Side chain choices in a minibinder for molybdopterin synthase

The target is the catalytic subunit of bacterial molybdopterin synthase, an enzyme of molybdenum cofactor biosynthesis. Its site combines helical surface with neighboring strands and loops, and the binder is a minibinder of 91 residues. All structures and outcomes here are computed predictions, with nothing measured in a laboratory.

Target sequence: MPVSITREPIDLMALRQRAMHPQAGAVLIFCGDIRNHSDNQSVDKLEYESHESMALNQMNQVVEEASRHWPMHYVEVIHRLGTMEIMECSIAIAVSTSHRADAYEASRFIIDTVKRSVPIWKKEYFSDGQTSWSEGSEAGSVKEGGISSK

Starting binder sequence: GISKKEDKEFQKEEDALVDKFDDLMERALKIFLRPKAPESKKARKTVIKDLEKFIKEFKKFLKKFPNHPEREKAGMRLKYAQKQLKMLKAL

Co-folded model of the target and the binder:
């Protein structure tokens, strides 16, 4: 299946090489990386957790649905769980398509749907020694998008 | 701390709620993947009702165990369920 969960660092160079296809004029890679702060507090590291078998199955369903809308020559989604340092990649999505429009649309659909619907949460380790559980990679970040009436 | 009996009761109740959560998240995902499909429109009302019931049950569960060390982590499923409910109602 083109979806995996790992507790090892994501090898982005290998992912880029796997996404090459002779008929693909566009290869798009999205990386969701760990930031050094949350809600104005400095963060030293994060731990991601999920019910792995359910999350894997749900991410597969997202990719299958994307495949019904956009022809892709390659698609792969890797989500990392466990403890991660600042700037490490927690989720990587590779999409290769004939032309760039399908790559952007498919990649956007995949990341938005995973963040919206696949329950993954994180434990943040703050610089003052405190810890807190919060929603996945979007804790405290996207408040306007969910509430805006535009 | 908490007693061994309190910890066993917490775990037993959480396990049952986790099963319900997993089912509800799967049903919600199917709606979000194809929100305009007839089967999604049919399922939406039932999933909203079941999700509202689940949220009430989860809140009662958390009130029973105010001092459990895993209470905050367990509460992440409540947070996700509330998020899903808002999104389903906005469709």
């Amino acid at each position: 299946m083109p979806v995996s969960i790992t507790r090892e660092p994501i090898d982005l160079m290998a992912l880029r090489q796997r996404a090459m296809h002779p008929q693909a004029g566009a290869v798009l890679i999205f990386c969701g990386d760990i930031r050094n702060h949350s809600d104005n507090q400095s963060v030293d590291k994060l731990e991601y957790e999920s019910h792995e078998s359910m999350a894997l199955n749900q991410m597969n369903q997202v990719v299958e649905e994307a495949s019904r809308h956009w022809p892709m020559h390659y698609v792969e989604v890797i989500h990392r769980l466990g403890t991660m340092e600042i700037m490490e990649c927690s989720i990587a999505i590779a999409v290769s398509t004939s032309h760039r429009a399908d790559a952007y649309e498919a990649s956007r659909f995949i990341i938005d749907t995973v963040k919206r619907s696949v329950p993954i949460w994180k434990k943040e380790y703050f610089s003052d020694g405190q810890t807190s559980w919060s929603e996945g990679s979007e804790a405290g970040s996207v408040k306007e998008g969910g509430i805006s009436s535009k | 701390g908490i007693s061994k009996k309190e910890d066993k009761e917490f775990q037993k109740e959480e396990d049952a709620l986790v099963d319900k959560f997993d089912d509800l998240m799967e049903r919600a995902l199917k709606i979000f993947l194809r929100p305009k499909a007839p089967e999604s429109k049919k399922a939406r009302k039932t999933v909203i009702k079941d999700l509202e019931k689940f949220i009430k049950e989860f809140k009662k569960f958390l009130k029973k165990f105010p001092n459990h060390p895993e209470r905050e982590k367990a509460g992440m499923r409540l947070k996700y369920a509330q998020k899903q409910l808002k999104m389903l109602k906005a469709l």

In the starting design, binder helix 1 lies along target residues His51, Met54, Gln58, Gln61, Val62 and Glu65. Binder helix 3 meets the target from Lys115 to Trp121 and from Trp133 to Glu135. Each mutant is made from the running best, initially the starting design, and compared with it. All replacements are in the binder.

E26K reverses the charge of Glu26 in helix 1, which hydrogen bonds to target Gln61. The replacement is predicted to be neutral, and the starting design stays. Lys26 only grazes target Asn57 and Gln58. Elsewhere, binder Lys73 gains contact with target Glu49, while binder Leu33 loses target Val62. The original hydrogen bond may contribute little, or these shifts may cancel.

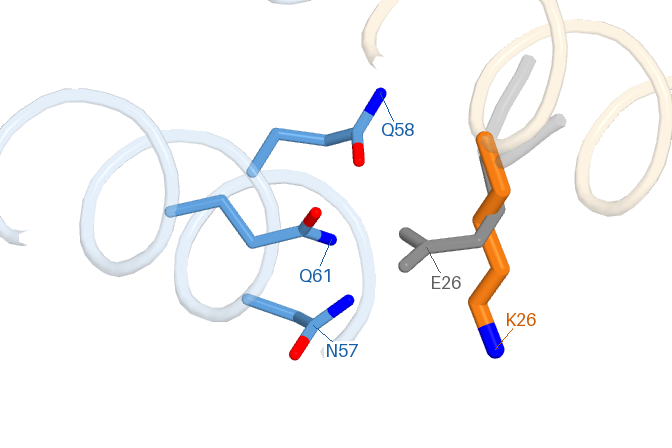
E26K is shown with target Asn57, Gln58 and Gln61, with the old side chain gray, the new one orange and target residues blue. Only one of the repeated predictions is pictured each time, with dashes for its possible hydrogen bonds; some don't hold up in repeat predictions, and the text doesn't count them.

E26D shortens the same glutamate, the partner of target Gln61, by one methylene group. The modelled interface improves, and this mutant becomes the running best. Asp26 hydrogen bonds to both Asn57 and Gln61 of the target, and binder Phe21 now rests against target Met54. The shorter, less flexible side chain probably holds its carboxylate in a better place for these amides.

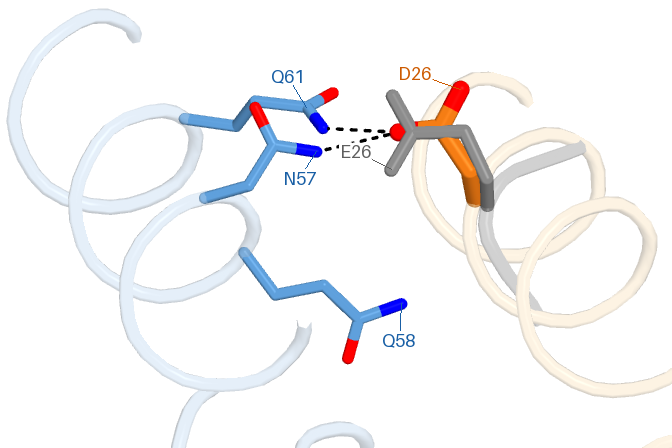
E26D is shown with target Asn57, Gln58 and Gln61.

M25T replaces Met25 in helix 1, which touches target Pro119 and hydrogen bonds through its backbone to target Gln58. The mutant ranks about the same and is not kept. Thr25 hydrogen bonds to Gln58 and still reaches Pro119. Binder Lys30 gains a hydrogen bond to target Gln61, but binder Phe21 leaves target Met54, so gains and losses may balance.

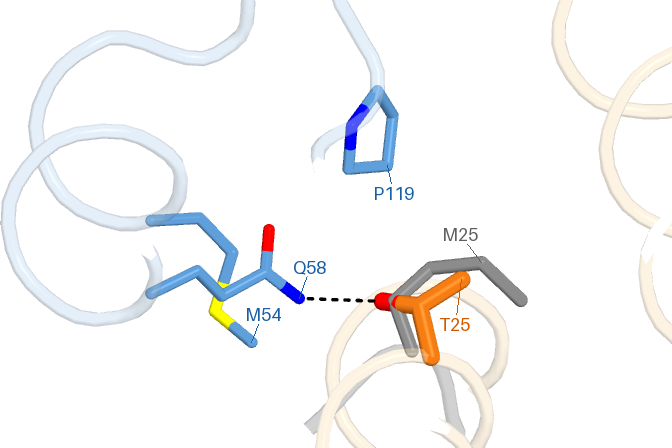
M25T appears beside target Met54, Gln58 and Pro119.

L33H changes Leu33, at the end of helix 1, which in the running best nestles among target Gln61, Val62, Glu65 and Phe109. The mutant ranks far worse and is set aside. Its placement on the target is too uncertain for new contacts to be described. A flat, polar imidazole is plausibly a poor substitute for a branched hydrocarbon against valine and phenylalanine.

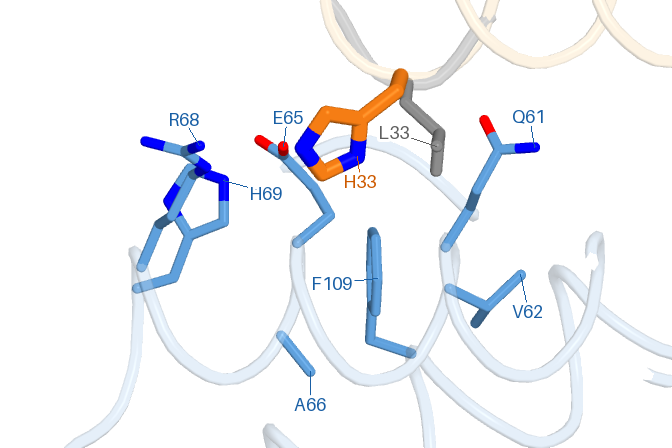
L33H is laid onto the earlier design's pose, near target Gln61, Val62, Glu65 and Phe109.

Y80E puts an acid in place of Tyr80 in helix 3, which lies against target Pro119 and Glu135. Predicted binding is essentially unchanged, and tyrosine stays. Glu80 keeps the Pro119 contact but brings its negative charge near that of Glu135, while binder Phe21 picks up target Trp121. That added packing may offset any repulsion.

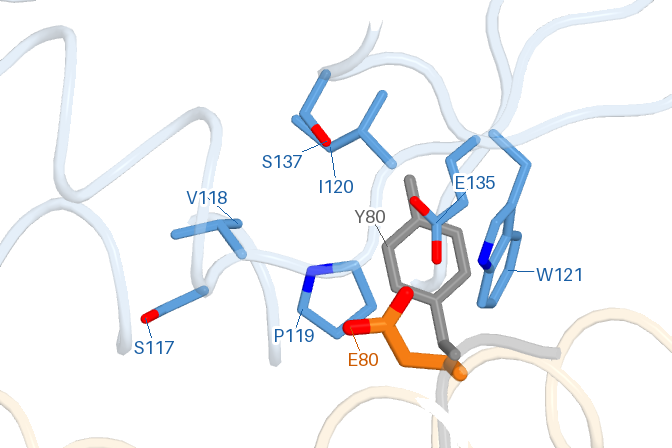
Y80E is shown with target residues including Pro119, Trp121 and Glu135.

Q84F replaces Gln84 in helix 3, which in the running best only brushes target Arg116 and Ser117. The mutant is predicted to bind more tightly and becomes the running best. Phe84 packs against target Ser117 and Pro119. Aromatic rings pair well with proline rings, so the gain likely comes from covering nonpolar surface that glutamine leaves unused.

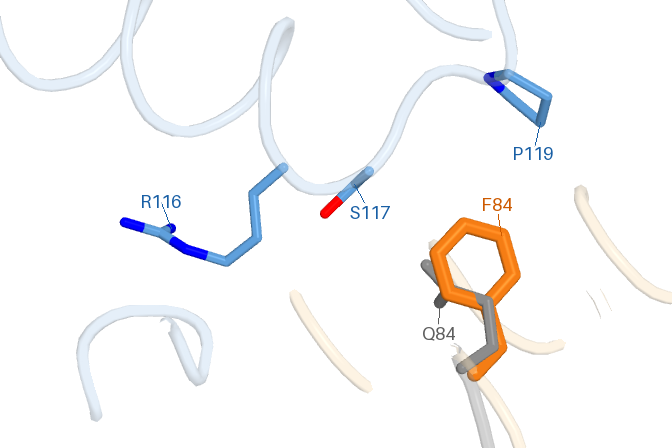
Q84F appears with target Arg116, Ser117 and Pro119.

M25Y puts an aromatic ring in place of Met25, which now contacts target Met54 and Pro119 and keeps its backbone hydrogen bond to target Gln58. The modelled interface deteriorates sharply, and the replacement is dropped. Tyr25 lies against target Ser117 and Pro119 and hydrogen bonds to the Ser117 backbone. Binder Lys30 and Phe32 gain contacts with target Gln61 and Arg116 respectively, but binder Phe84 loses Pro119. The two rings seem to compete for one patch, so new contacts can come at a neighbor's expense.

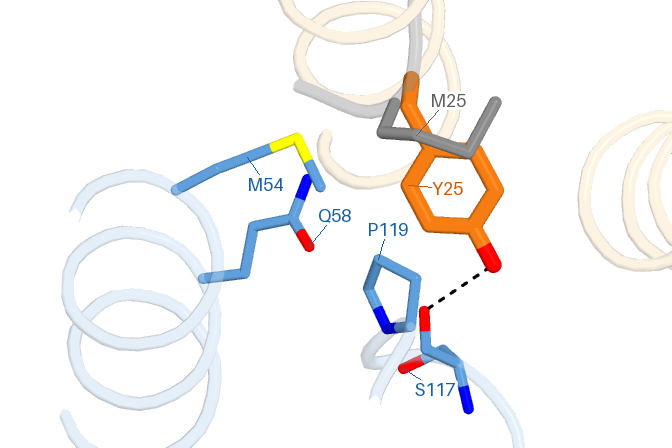
M25Y is shown among target Met54, Gln58, Ser117 and Pro119.

Y80S removes the ring of Tyr80, which in the running best touches target Pro119, Trp121 and Glu135 and hydrogen bonds to the backbones of target Ile120 and Gly136. The change is predicted to be neutral and is not carried forward. Ser80 hydrogen bonds to Trp121 and, through its own backbone, to Glu135, while binder Phe21 again reaches Trp121. These substitute contacts may make up for the missing ring.

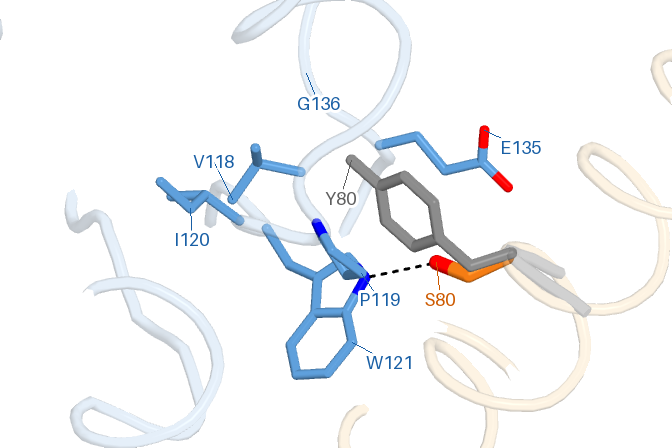
Y80S is shown with target residues including Pro119, Ile120, Trp121, Glu135 and Gly136.

K36V alters Lys36, a binder loop residue with no persistent target contact. The ranking hardly moves, and the running best stands. Val36 finds no lasting partner either, which probably explains the indifference.

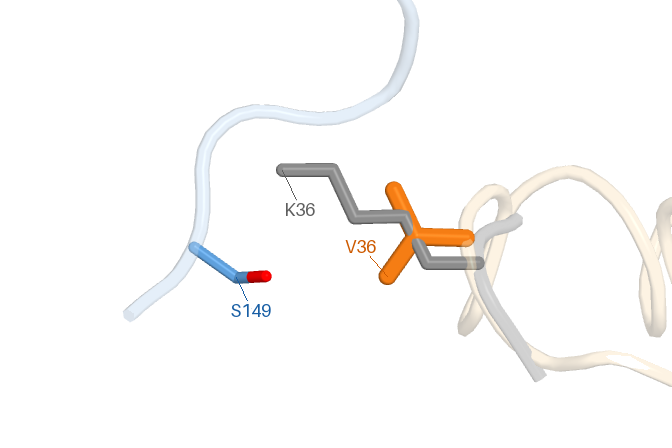
K36V is shown with target Ser149.

M25S shrinks Met25, the neighbor of target Met54, Gln58 and Pro119, to a small polar residue. The replacement is predicted to be beneficial and joins E26D+Q84F in the running best. Ser25 hydrogen bonds to Gln58, binder Lys30 bonds to target Gln61, and binder Leu33 gains packing against target Val62 and Phe109. A very small side chain may let helix 1 settle more snugly. Threonine offers a hydroxyl too, but its extra methyl group may cancel the advantage.

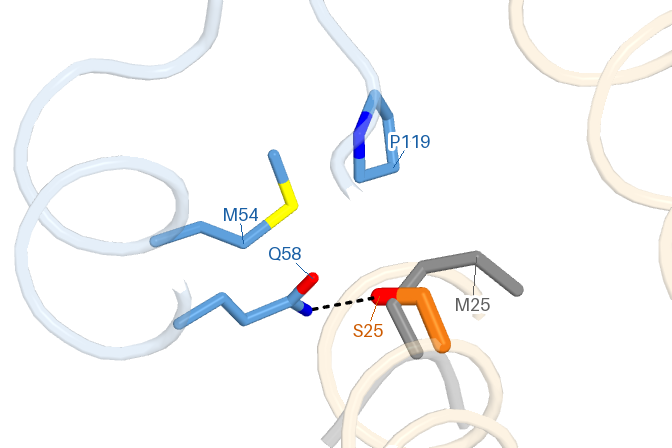
M25S appears beside target Met54, Gln58 and Pro119.

L33Y enlarges Leu33, which sits against target Gln61, Val62, Glu65 and Phe109. The mutant is predicted to bind much more weakly, so leucine stays. Tyr33 retains only Glu65 and Phe109. Binder Leu29 picks up Val62, but binder Asp26 loses its bond to target Asn57 and binder Lys83 its packing against target Arg116. The ring is probably too bulky here and disturbs the fit of both helices.

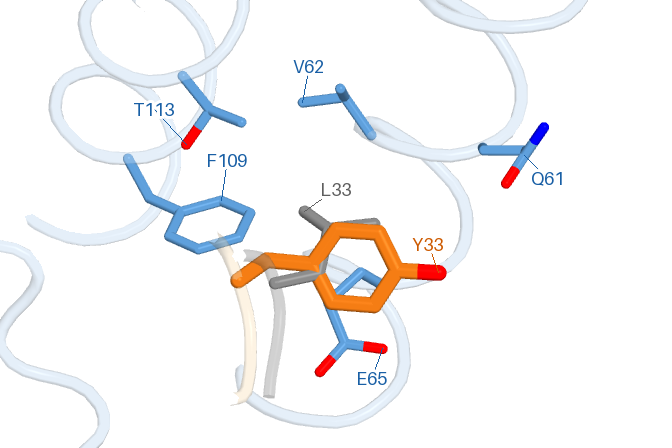
L33Y is shown with target Gln61, Val62, Glu65, Phe109 and Thr113.

L33Q puts an amide where the same leucine meets target Gln61, Val62, Glu65 and Phe109. This mutant ranks worse and is not kept. Gln33 touches only Glu65. Since glutamine is close to leucine in size, the result suggests that this patch needs nonpolar character as well as a suitable shape.

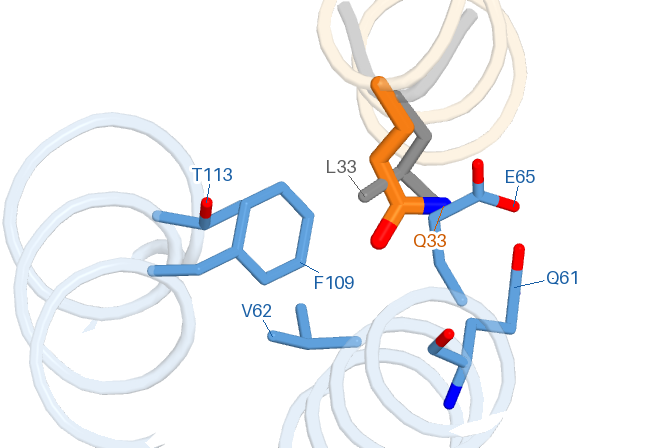
L33Q is shown with target Gln61, Val62, Glu65, Phe109 and Thr113.

K73Y replaces Lys73 in helix 3, which leans on target Trp133. The modelled interface is about as good as before, and lysine is retained. Tyr73 spreads over target Glu49, Trp121 and Trp133, while binder Tyr80 loses its packing against target Ile120. The wider footprint may simply be traded against that loss.

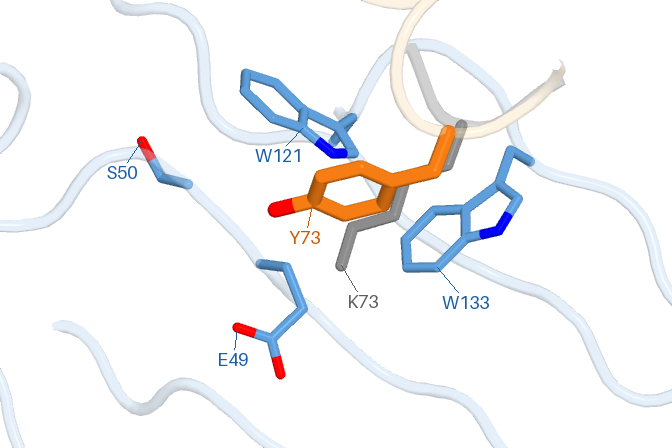
K73Y appears with target Glu49, Ser50, Trp121 and Trp133.

S25Q lengthens Ser25, which hydrogen bonds to target Gln58. The replacement is predicted to be deleterious, and serine stays. Gln25 bonds to Gln58 through both side chain and backbone and packs against target Met54, Gln58 and Pro119. However, binder Phe21, Asp26 and Leu33 lose their respective contacts with target Met54, Asn57 and Phe109. The longer side chain seems to improve its own contacts while unseating the rest of helix 1.

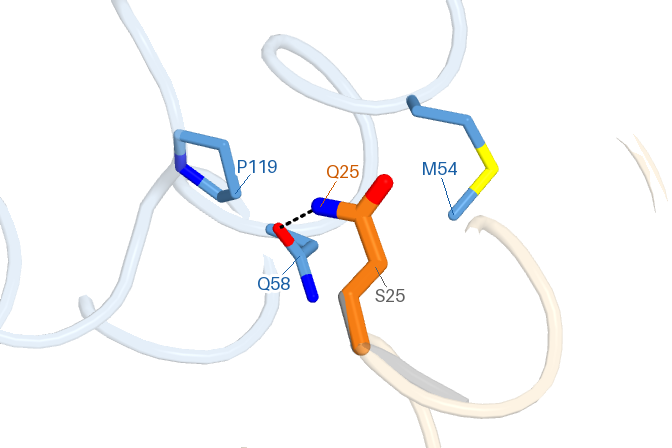
S25Q is shown beside target Met54, Gln58 and Pro119.

K4E reverses the charge of Lys4, near the start of helix 1 and without a stable target partner. The mutant ranks level with the running best, which is unchanged. Glu4 also lies away from the target, so its charge presumably matters little to the interface.

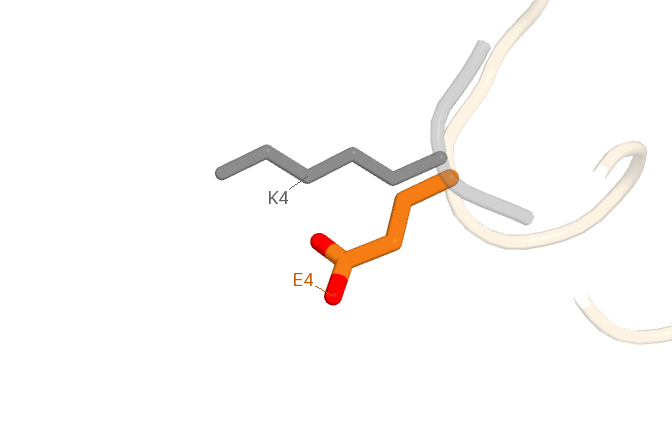
K4E is shown with no target residue close enough to be drawn.

F84N exchanges Phe84, which covers target Ser117 and Pro119, for a small amide. Binding is predicted to be weaker, and phenylalanine is kept. Asn84 makes no lasting target contact. Binder Ser25 also loses its bond to target Gln58, and binder Leu33 and Tyr80 lose packing against target Phe109 and Ile120 respectively. Together with Q84F, this suggests that the ring helps steady the wider interface.

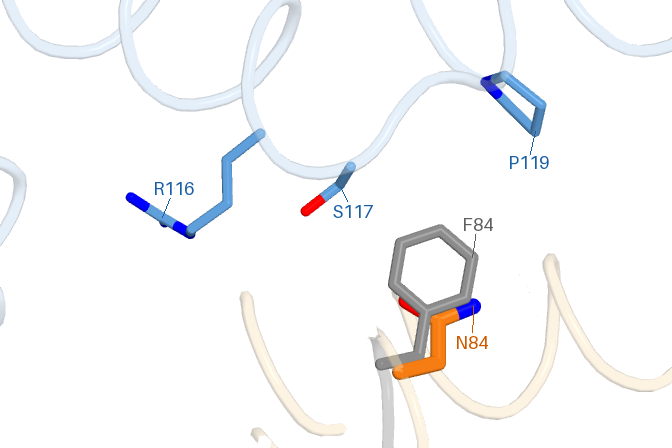
F84N appears with target Arg116, Ser117 and Pro119.

M76Y replaces Met76 in helix 3, which stretches across target Trp121, Trp133, Ser134 and Glu135. The modelled interface deteriorates, so methionine remains. Tyr76 touches the same residues and adds a hydrogen bond to the Trp133 backbone, but binder Glu72 and Tyr80 lose their bonds to the backbones of target Trp133 and Gly136 respectively. Flexible methionine probably molds to these strands in a way that a rigid ring cannot.

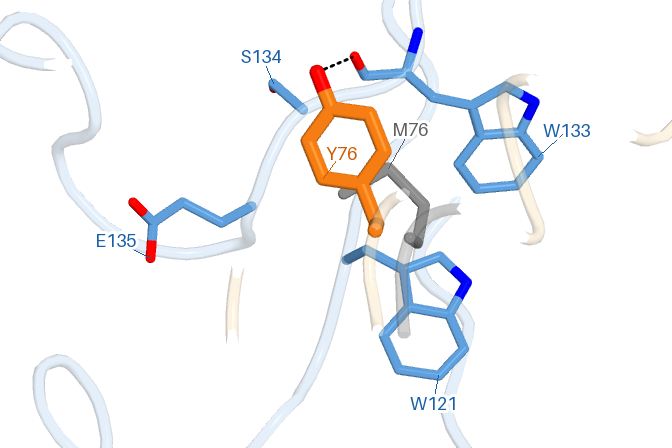
M76Y is shown with target Trp121, Trp133, Ser134 and Glu135.

V18H changes Val18 in helix 1, which makes only glancing contact with target His51. The predicted effect is neutral, and valine stays. His18 has no consistent partner, suggesting that this position lies just outside the working interface.

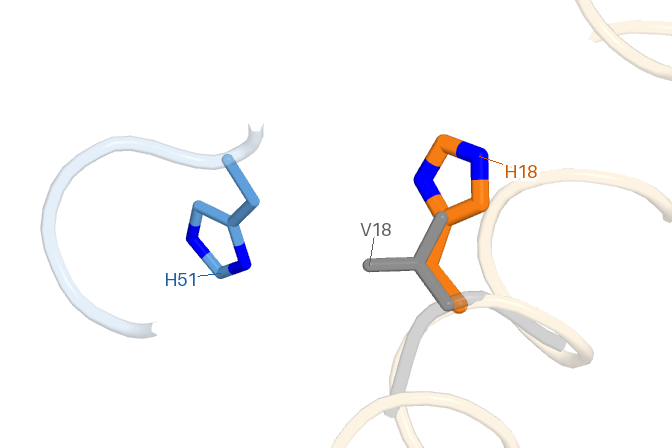
V18H is shown with target His51.

The best design of the series is M25S+E26D+Q84F. It ranks far better than the start, and its interface is predicted with confidence.

Final binder sequence: GISKKEDKEFQKEEDALVDKFDDLSDRALKIFLRPKAPESKKARKTVIKDLEKFIKEFKKFLKKFPNHPEREKAGMRLKYAQKFLKMLKAL

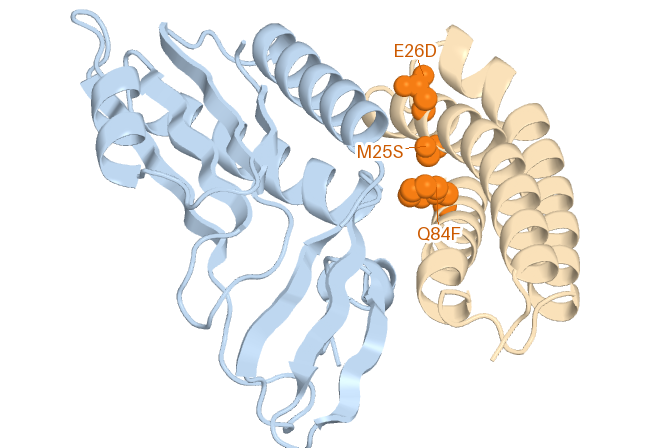
The whole final complex is shown with the target pale blue, the binder pale orange and the side chains that differ from the start as orange spheres.

Along binder helix 1, the predictions favor short polar side chains beside a well-fitted hydrophobic anchor. Serine at position 25 bonds to target Gln58, aspartate at 26 bonds to target Asn57 and Gln61, and leucine at 33 fits against target Val62 and Phe109. They disfavor long or bulky residues at 25, and polar or aromatic ones at 33.

Along helix 3, they favor phenylalanine over an amide at 84, against target Ser117 and Pro119, and flexible methionine over tyrosine at 76, across target Trp121 and Trp133. Binder positions 73 and 80 touch the target but tolerate the replacements tried, as do the outlying positions 4, 18 and 36. Overall, the predictions favor side chains that suit their own patch of the target while leaving their neighbors' contacts intact.